The target is a putative limonene-1,2-epoxide hydrolase from Ilumatobacteraceae. Its binding site combines a glycine-rich helix and loop, a hydrophobic patch involving the C-terminal helix, and nearby charged residues.

Target sequence: MTPLETVNDFMKRFCSGDLDHACELVTDDVEYDNVPMGKNFGPEGIKAFAGGMTGGFDSVEFIVEREAATGNIVMNERIDRFVRGEQVFDLAVVGVFEVTDDGKISLWRDYFDMGPVNEMMAALAG

The binder is a nanobody (VHH), starting from: EVQLVESGGGLVQPGGSLRLSCAASGFILIYSQMSWVRQAPGKGLEWIGRIGFFGITDYNPSLKSLVTISRDNSKNTLYLQMNSLRAEDTATYYCARGYGGSRFDIGRLDIWGQGTTVTVSS

Structure prediction before any mutation:
Amino acid sequence: MTPLETVNDFMKRFCSGDLDHACELVTDDVEYDNVPMGKNFGPEGIKAFAGGMTGGFDSVEFIVEREAATGNIVMNERIDRFVRGEQVFDLAVVGVFEVTDDGKISLWRDYFDMGPVNEMMAALAG
Amino acid sequence: EVQLVESGGGLVQPGGSLRLSCAASGFILIYSQMSWVRQAPGKGLEWIGRIGFFGITDYNPSLKSLVTISRDNSKNTLYLQMNSLRAEDTATYYCARGYGGSRFDIGRLDIWGQGTTVTVSS
Repeated sequence: MTPLETVNDFMKRFCSGDLDHACELVTDDVEYDNVPMGKNFGPEGIKAFAGGMTGGFDSVEFIVEREAATGNIVMNERIDRFVRGEQVFDLAVVGVFEVTDDGKISLWRDYFDMGPVNEMMAALAG
Repeated sequence: EVQLVESGGGLVQPGGSLRLSCAASGFILIYSQMSWVRQAPGKGLEWIGRIGFFGITDYNPSLKSLVTISRDNSKNTLYLQMNSLRAEDTATYYCARGYGGSRFDIGRLDIWGQGTTVTVSS
């Protein structure tokens, strides 16, 4: 698979909710960098952080608006859509990924504004 | 060196209340899905509830009226408030970090504390 295909497959697996299956496509030391929040490492770091962020939602969808790849670097511009009952929250995100020669993601770095995240937190905390 | 340490257990009278604490180190607690689980003497593990980053909580329906999960970001600490305690609430209480999965799925809890014991007795 190309680096782009690897990243898109990872995102599809991630949104299915089977994070163990998604993490088959990452290295053991993958860097998961949520730039305004901090870094987590390895499959366990991805699963713990993703579990925290998606917990309680009915679904999370990564809607890719633009994507590009050069060599082992993949970038996408997307909307991350969180759905809980009638509530829908959209978060604009730009992701940067690195993929190893053996087809594993070694870096997943997401850039996003904390303003919308804080608004989601306020709306959901009740 | 990820670690969870529970505290606040002890002896409480029936009808009483108790707040348990779970201090986390080695990770930022509020970015993770955190759960409380208990084990009564001679019984299996019973999932109490969980809280995610956005403050969304899910509770075991049989315990929902008894418990409230909260946290303090500045102290990297998770709490379990228990009210109207009865003898059957005597158990060791654990906090644990989760990594997805459905409600009640204790198999998706990867880091556990040592537990704190609550005894409800006259």

All structures and binding outcomes here are computational estimates, and none has been measured. Numbering is sequential along each chain, not an antibody scheme. Mutations are always in the binder, and each mutant is built from and compared with the incumbent, the best design so far.

## Mutant 1: S102F

S102 in CDR3 has no steady contact with the target. With S102F, predicted binding is better than the starting design's, and this mutant becomes the incumbent. The ring reaches target G17, T54, S59 and V60, probably covering surface that serine is too small to bury.

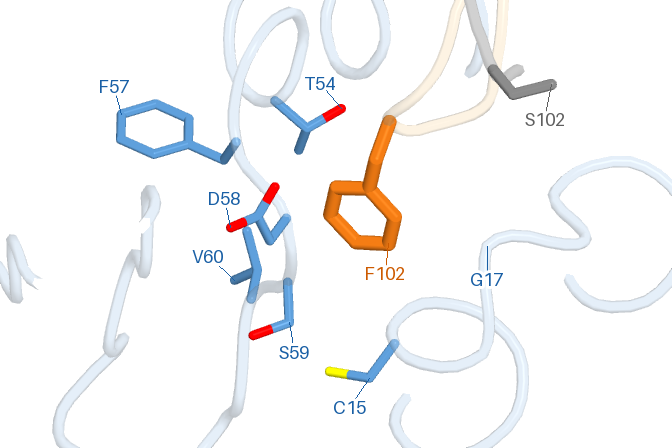
S102F near target G17, T54, S59 and V60, with the old side chain in gray (laid onto the new pose), the new one in orange and target residues in blue. Dashes in these pictures mark polar contacts in a single prediction; the text follows the consensus of the predictions, so the two can differ.

## Mutant 2: Y99L

Y99 in CDR3 lies against target K47 and A48. When Y99L is introduced, predicted binding improves, and the mutation is kept. Leucine touches the same residues, so the contacts alone do not explain the gain. It may fit better against the alanine and the lysine's hydrocarbon stem.

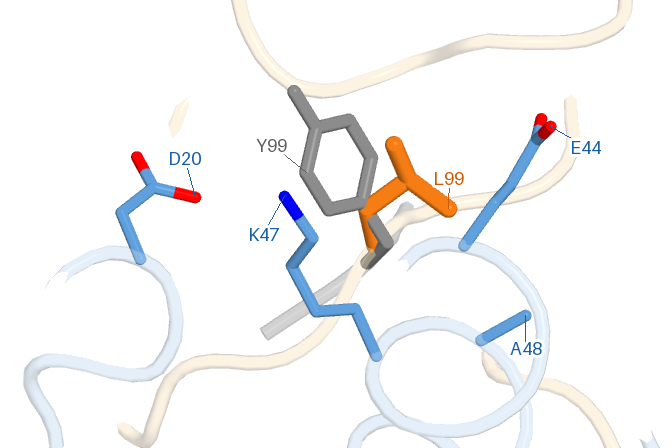
Y99L beside target E44, K47 and A48.

## Mutant 3: L99W

L99W puts a large indole where leucine meets target K47 and A48. Modelled binding deteriorates versus the incumbent, so L99 stays. Tryptophan keeps K47 but loses A48, and binder G100 loses its backbone hydrogen bond to K47. The bulk may displace the loop, at a cost that new contacts from binder R103 do not repay.

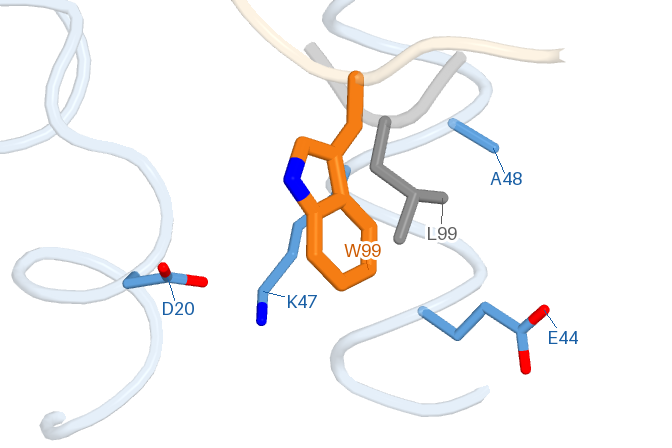
L99W beside target E44, K47 and A48.

## Mutant 4: S32G and R108D

S32 in CDR1 grazes target A48 and G52, while R108 in CDR3 forms a salt bridge with target D20 and sits near the like-charged K47. Together, S32G and R108D have essentially no effect on predicted binding, and the pair is not kept. Binder G32 remains peripheral, and D108 has no steady partner. Losing an attraction and a repulsion may balance out, but neither mutation is isolated.

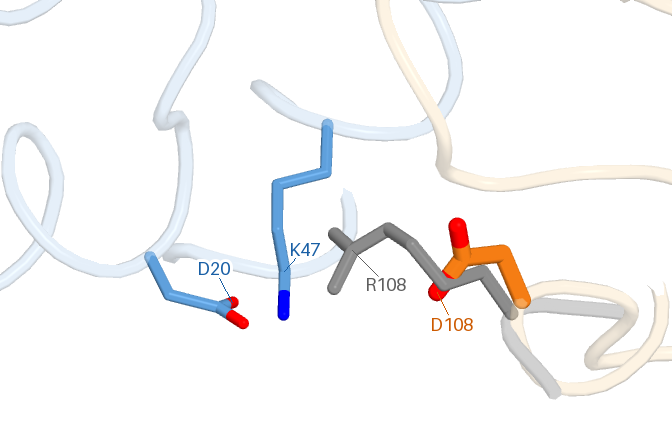
R108D with target D20 and K47.

## Mutant 5: S32G and G52L

S32G is now paired with G52L in CDR2. Both original residues only brush target G52, and S32 also grazes target A48. The mutant is predicted to bind better than the incumbent, and both mutations carry forward. Binder L52 rests on target G52 and G55, and binder F102 gains a backbone hydrogen bond to target G56. Leucine plausibly covers the exposed glycine-rich backbone, though the credit belongs to the pair.

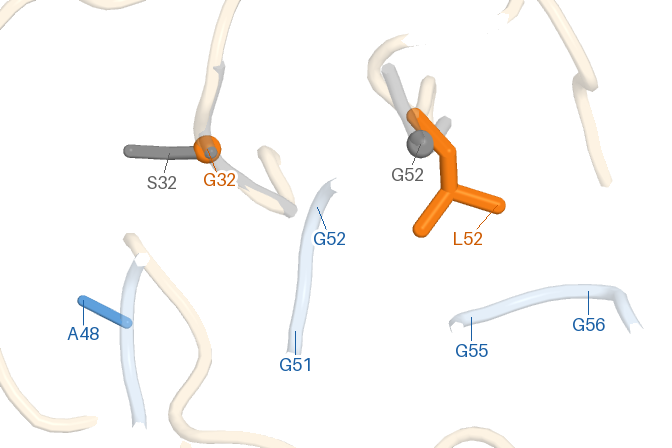
G52L and S32G around target A48, G51, G52, G55 and G56.

## Mutant 6: F53V

F53 in CDR2 sits among target M37, M53, V117 and M121, with a backbone hydrogen bond to target G52. When F53V is introduced, predicted binding declines sharply, so F53 stays. Valine keeps that bond and touches target F49, G52 and M53, but no longer reaches M37, V117 or M121. The ring seems necessary to span this hydrophobic patch.

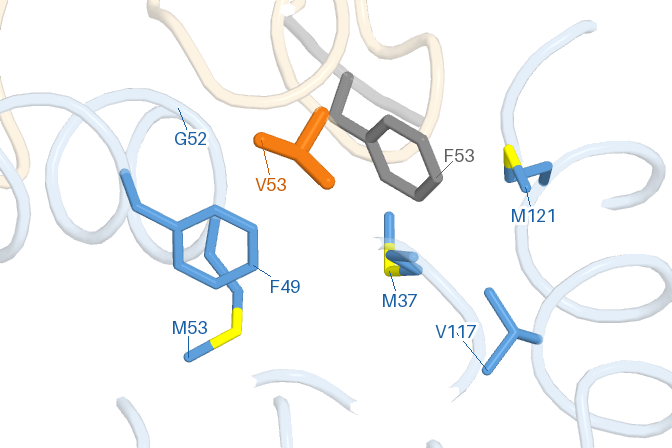
F53V among target M37, F49, M53, V117 and M121.

## Mutant 7: F54I

F54 in CDR2 nestles against target M53, F57, V117, M120, M121 and L124. With F54I, computed binding deteriorates greatly, and the incumbent stands. Isoleucine retains only F57 and L124, and binder I56 also loses contacts. Hydrophobicity without the ring's reach appears insufficient.

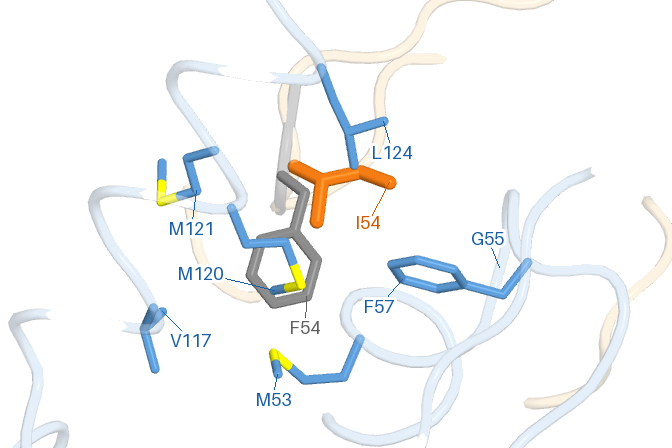
F54I among target M53, F57, V117, M120, M121 and L124.

## Mutant 8: R97M

R97 in CDR3 forms a salt bridge with target E44 and touches target A48. R97M severely impairs predicted binding and is dropped. Methionine keeps the A48 contact but cannot pair with the glutamate, which suggests that the charge matters.

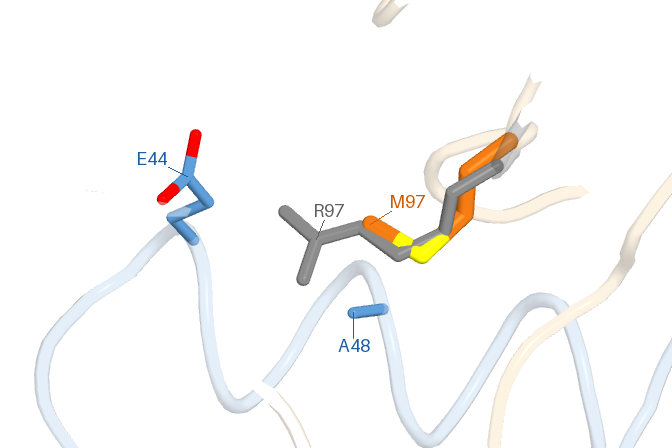
R97M with target E44 and A48.

## Mutant 9: D58L and L99V

D58 in CDR2 skims target R84, and binder L99 leans on target K47 and A48. With D58L and L99V, predicted binding is far worse than the incumbent's, and neither is kept. Binder L58 only grazes target G56, and V99 makes marginal contact with target E44 and A48. Valine may be too short, but either mutation could be responsible.

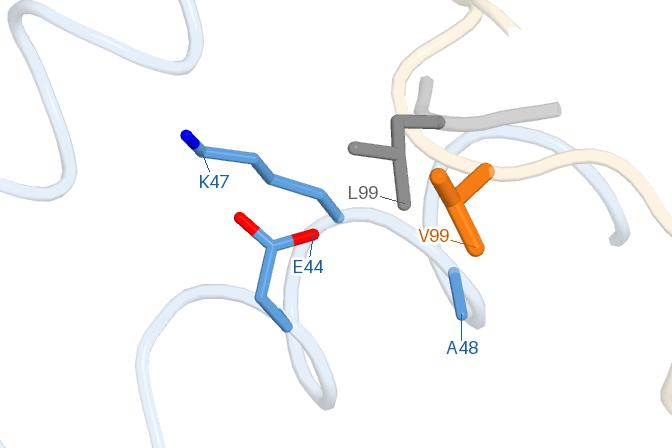
L99V beside target E44, K47 and A48.

## Mutant 10: F54V

F54V places a small branched side chain where the ring meets target M53, F57 and the C-terminal helix. Modelled binding declines steeply, and F54 stays. Valine touches target F57, M121 and L124 but misses M53, V117 and M120, probably leaving the patch underfilled.

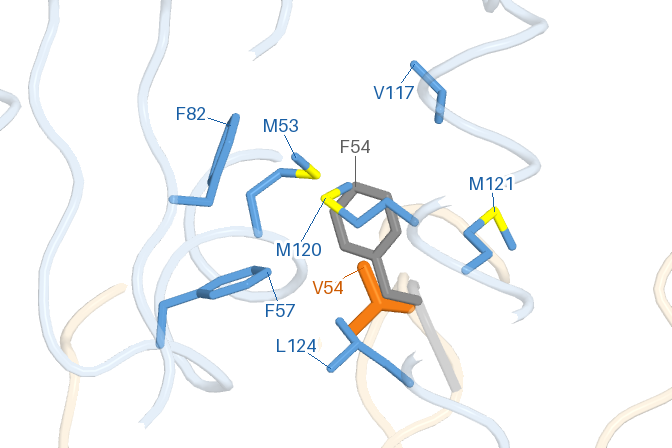
F54V among target M53, F57, V117, M120, M121 and L124.

## Mutant 11: L99K

L99K adds a positive charge where leucine contacts target K47 and A48. Predicted binding deteriorates greatly, and the incumbent stands. Lysine forms a salt bridge with target E44 but gives up leucine's contacts, and binder G100 loses its backbone bond to target K47. The new charge pair apparently cannot replace that close fit.

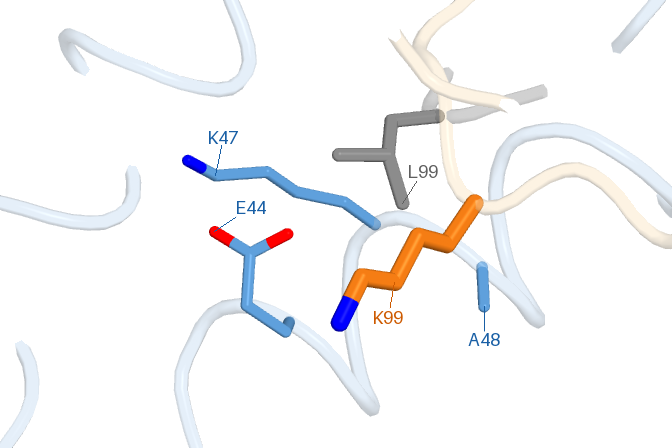
L99K beside target E44, K47 and A48.

## Mutant 12: F54L and L99Y

Binder F54 occupies the hydrophobic patch, and binder L99 meets target K47 and A48. Introduced together, F54L and L99Y strongly impair predicted binding, and neither carries forward. L54 loses target M53 and V117, while Y99 keeps leucine's partners. Both may contribute, since tyrosine at 99 and smaller residues at 54 each fare worse on their own.

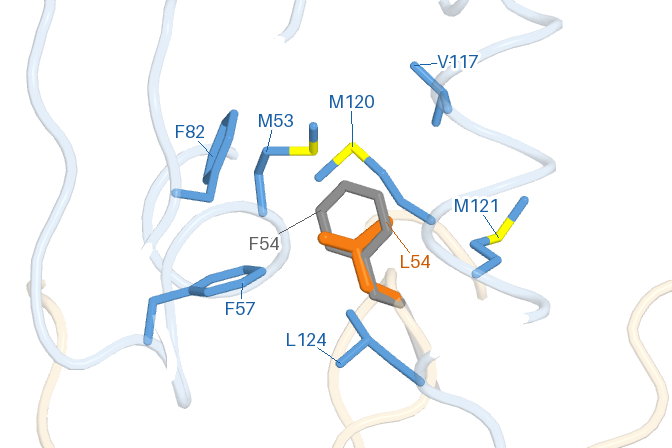
F54L among target M53, F57, V117, M120, M121 and L124.

## Mutant 13: G55D

G55 in CDR2 makes a backbone hydrogen bond with G126, the target's last residue. G55D is predicted to bind far worse than the incumbent and is dropped. Aspartate finds no steady contact, and binder F53 loses target V117 and M121. The turn may need glycine's flexibility, or the target's terminal carboxylate may repel the acid.

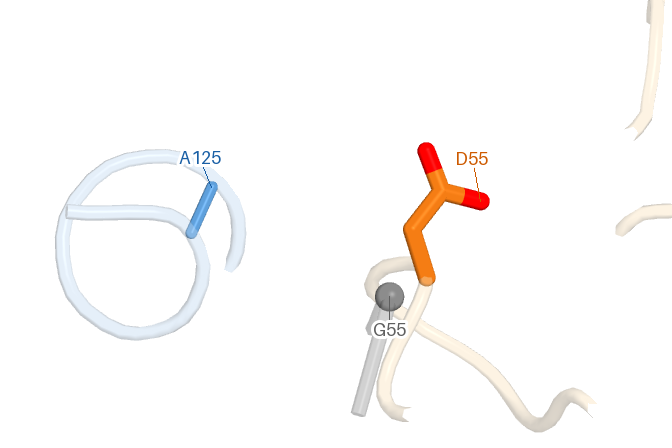
G55D near target A125.

## Mutant 14: F54W

F54W enlarges the ring that contacts target M53, F57 and the C-terminal helix. When it is introduced, computed binding declines, so F54 stays. Tryptophan keeps all of phenylalanine's partners, adding target F82 and a hydrogen bond to the backbone of target M53. These contacts do not explain the decline, although crowding is possible.

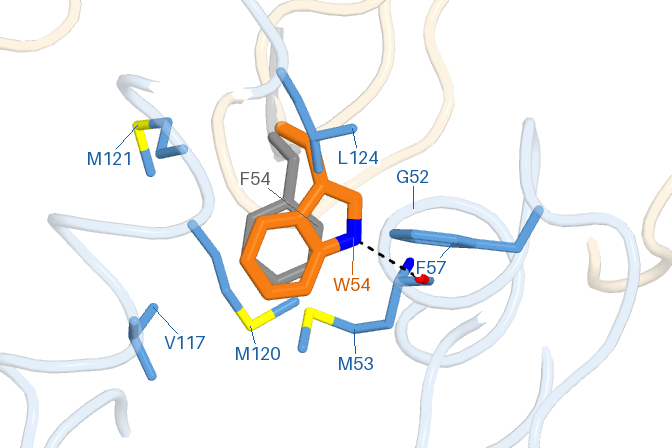
F54W among target M53, F57, V117, M120, M121 and L124.

## Mutant 15: L52D

Binder L52 covers target G52 and G55. With L52D, predicted binding deteriorates sharply, and the incumbent stands. The mutant cannot be placed reliably on the target, so its contacts are unknown. Burying a charge against this uncharged stretch would plausibly be costly.

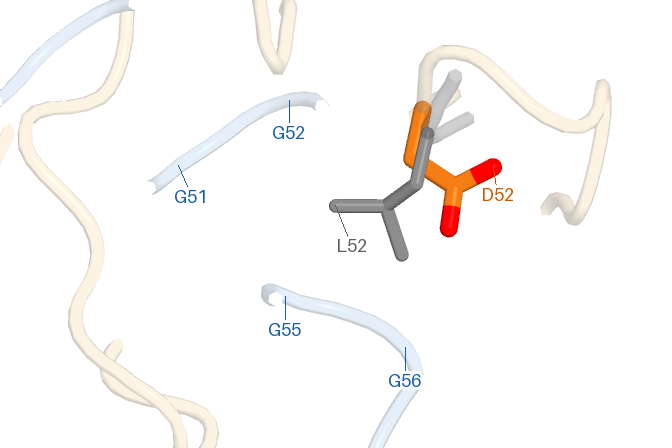
L52D with target G51, G52, G55 and G56.

## Mutant 16: Y31W

Y31 in CDR1 touches target M37 and F49 and hydrogen bonds to the M37 backbone. Y31W impairs modelled binding and is not kept. Tryptophan retains both neighbours and adds target G38, but the hydrogen bond disappears. Tyrosine's hydroxyl may be worth more than the extra surface.

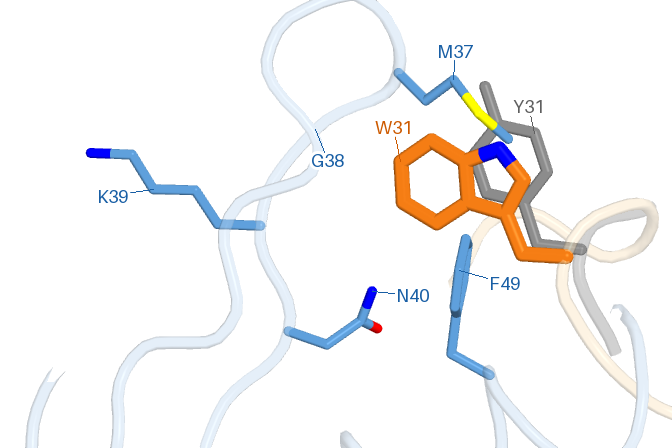
Y31W near target M37, G38 and F49.

## Mutant 17: R108H

Binder R108 pairs with target D20, close to target K47. With R108H, predicted binding is worse than the incumbent's, so R108 stays. The shorter, mostly neutral histidine scarcely reaches D20. The lost salt bridge is a possible cause, but R108D also loses it without a net penalty alongside S32G, so its importance is uncertain.

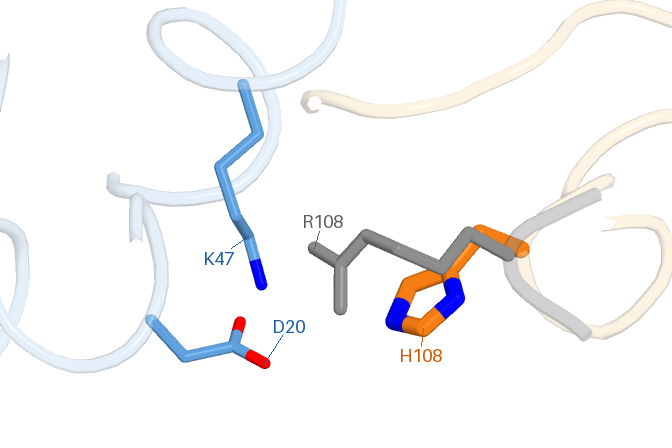
R108H with target D20 and K47.

## The final design and what the target wants

The best design overall is mutant 5, which carries S32G, G52L, Y99L and S102F. It is predicted to bind far better than the start, with a confidently modelled interface.

Final sequence: EVQLVESGGGLVQPGGSLRLSCAASGFILIYGQMSWVRQAPGKGLEWIGRILFFGITDYNPSLKSLVTISRDNSKNTLYLQMNSLRAEDTATYYCARGLGGFRFDIGRLDIWGQGTTVTVSS

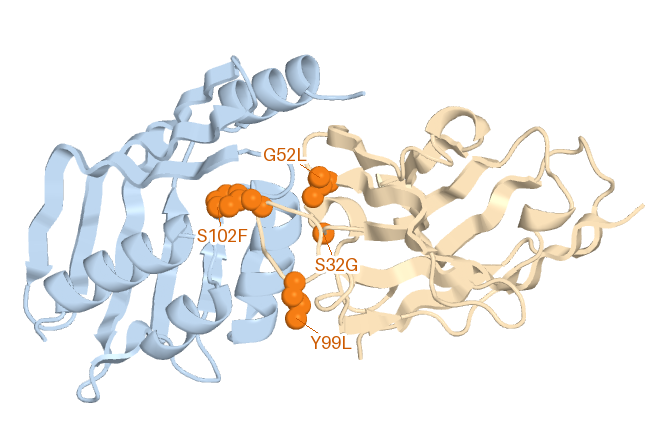
The final complex, with the target in pale blue, the binder in pale orange and side chains that differ from the start as orange spheres.

In CDR2, the predictions favor phenylalanine at both 53 and 54, against the patch formed by target M37, M53, F57 and the C-terminal helix. Around these rings they favor leucine at 52 (introduced with glycine at 32) and glycine at 55. Binder I56 also contacts the patch, but its alternatives are untested. In CDR1, tyrosine at 31 supplies both a ring and a hydrogen bond.

In CDR3, the predictions favor arginine at 97 opposite target E44, leucine at 99 against target K47 and A48, and phenylalanine at 102 reaching target G17, T54, S59 and V60. Arginine at 108 is a more tentative preference.

They disfavor smaller aliphatic residues at binder positions 53 and 54, aspartate at 52 or 55, loss of the charge at 97, and aromatics or lysine at 99. Tryptophan lowers predicted binding at 31, 54 and 99, even where it adds contacts, so fit appears to matter more than size.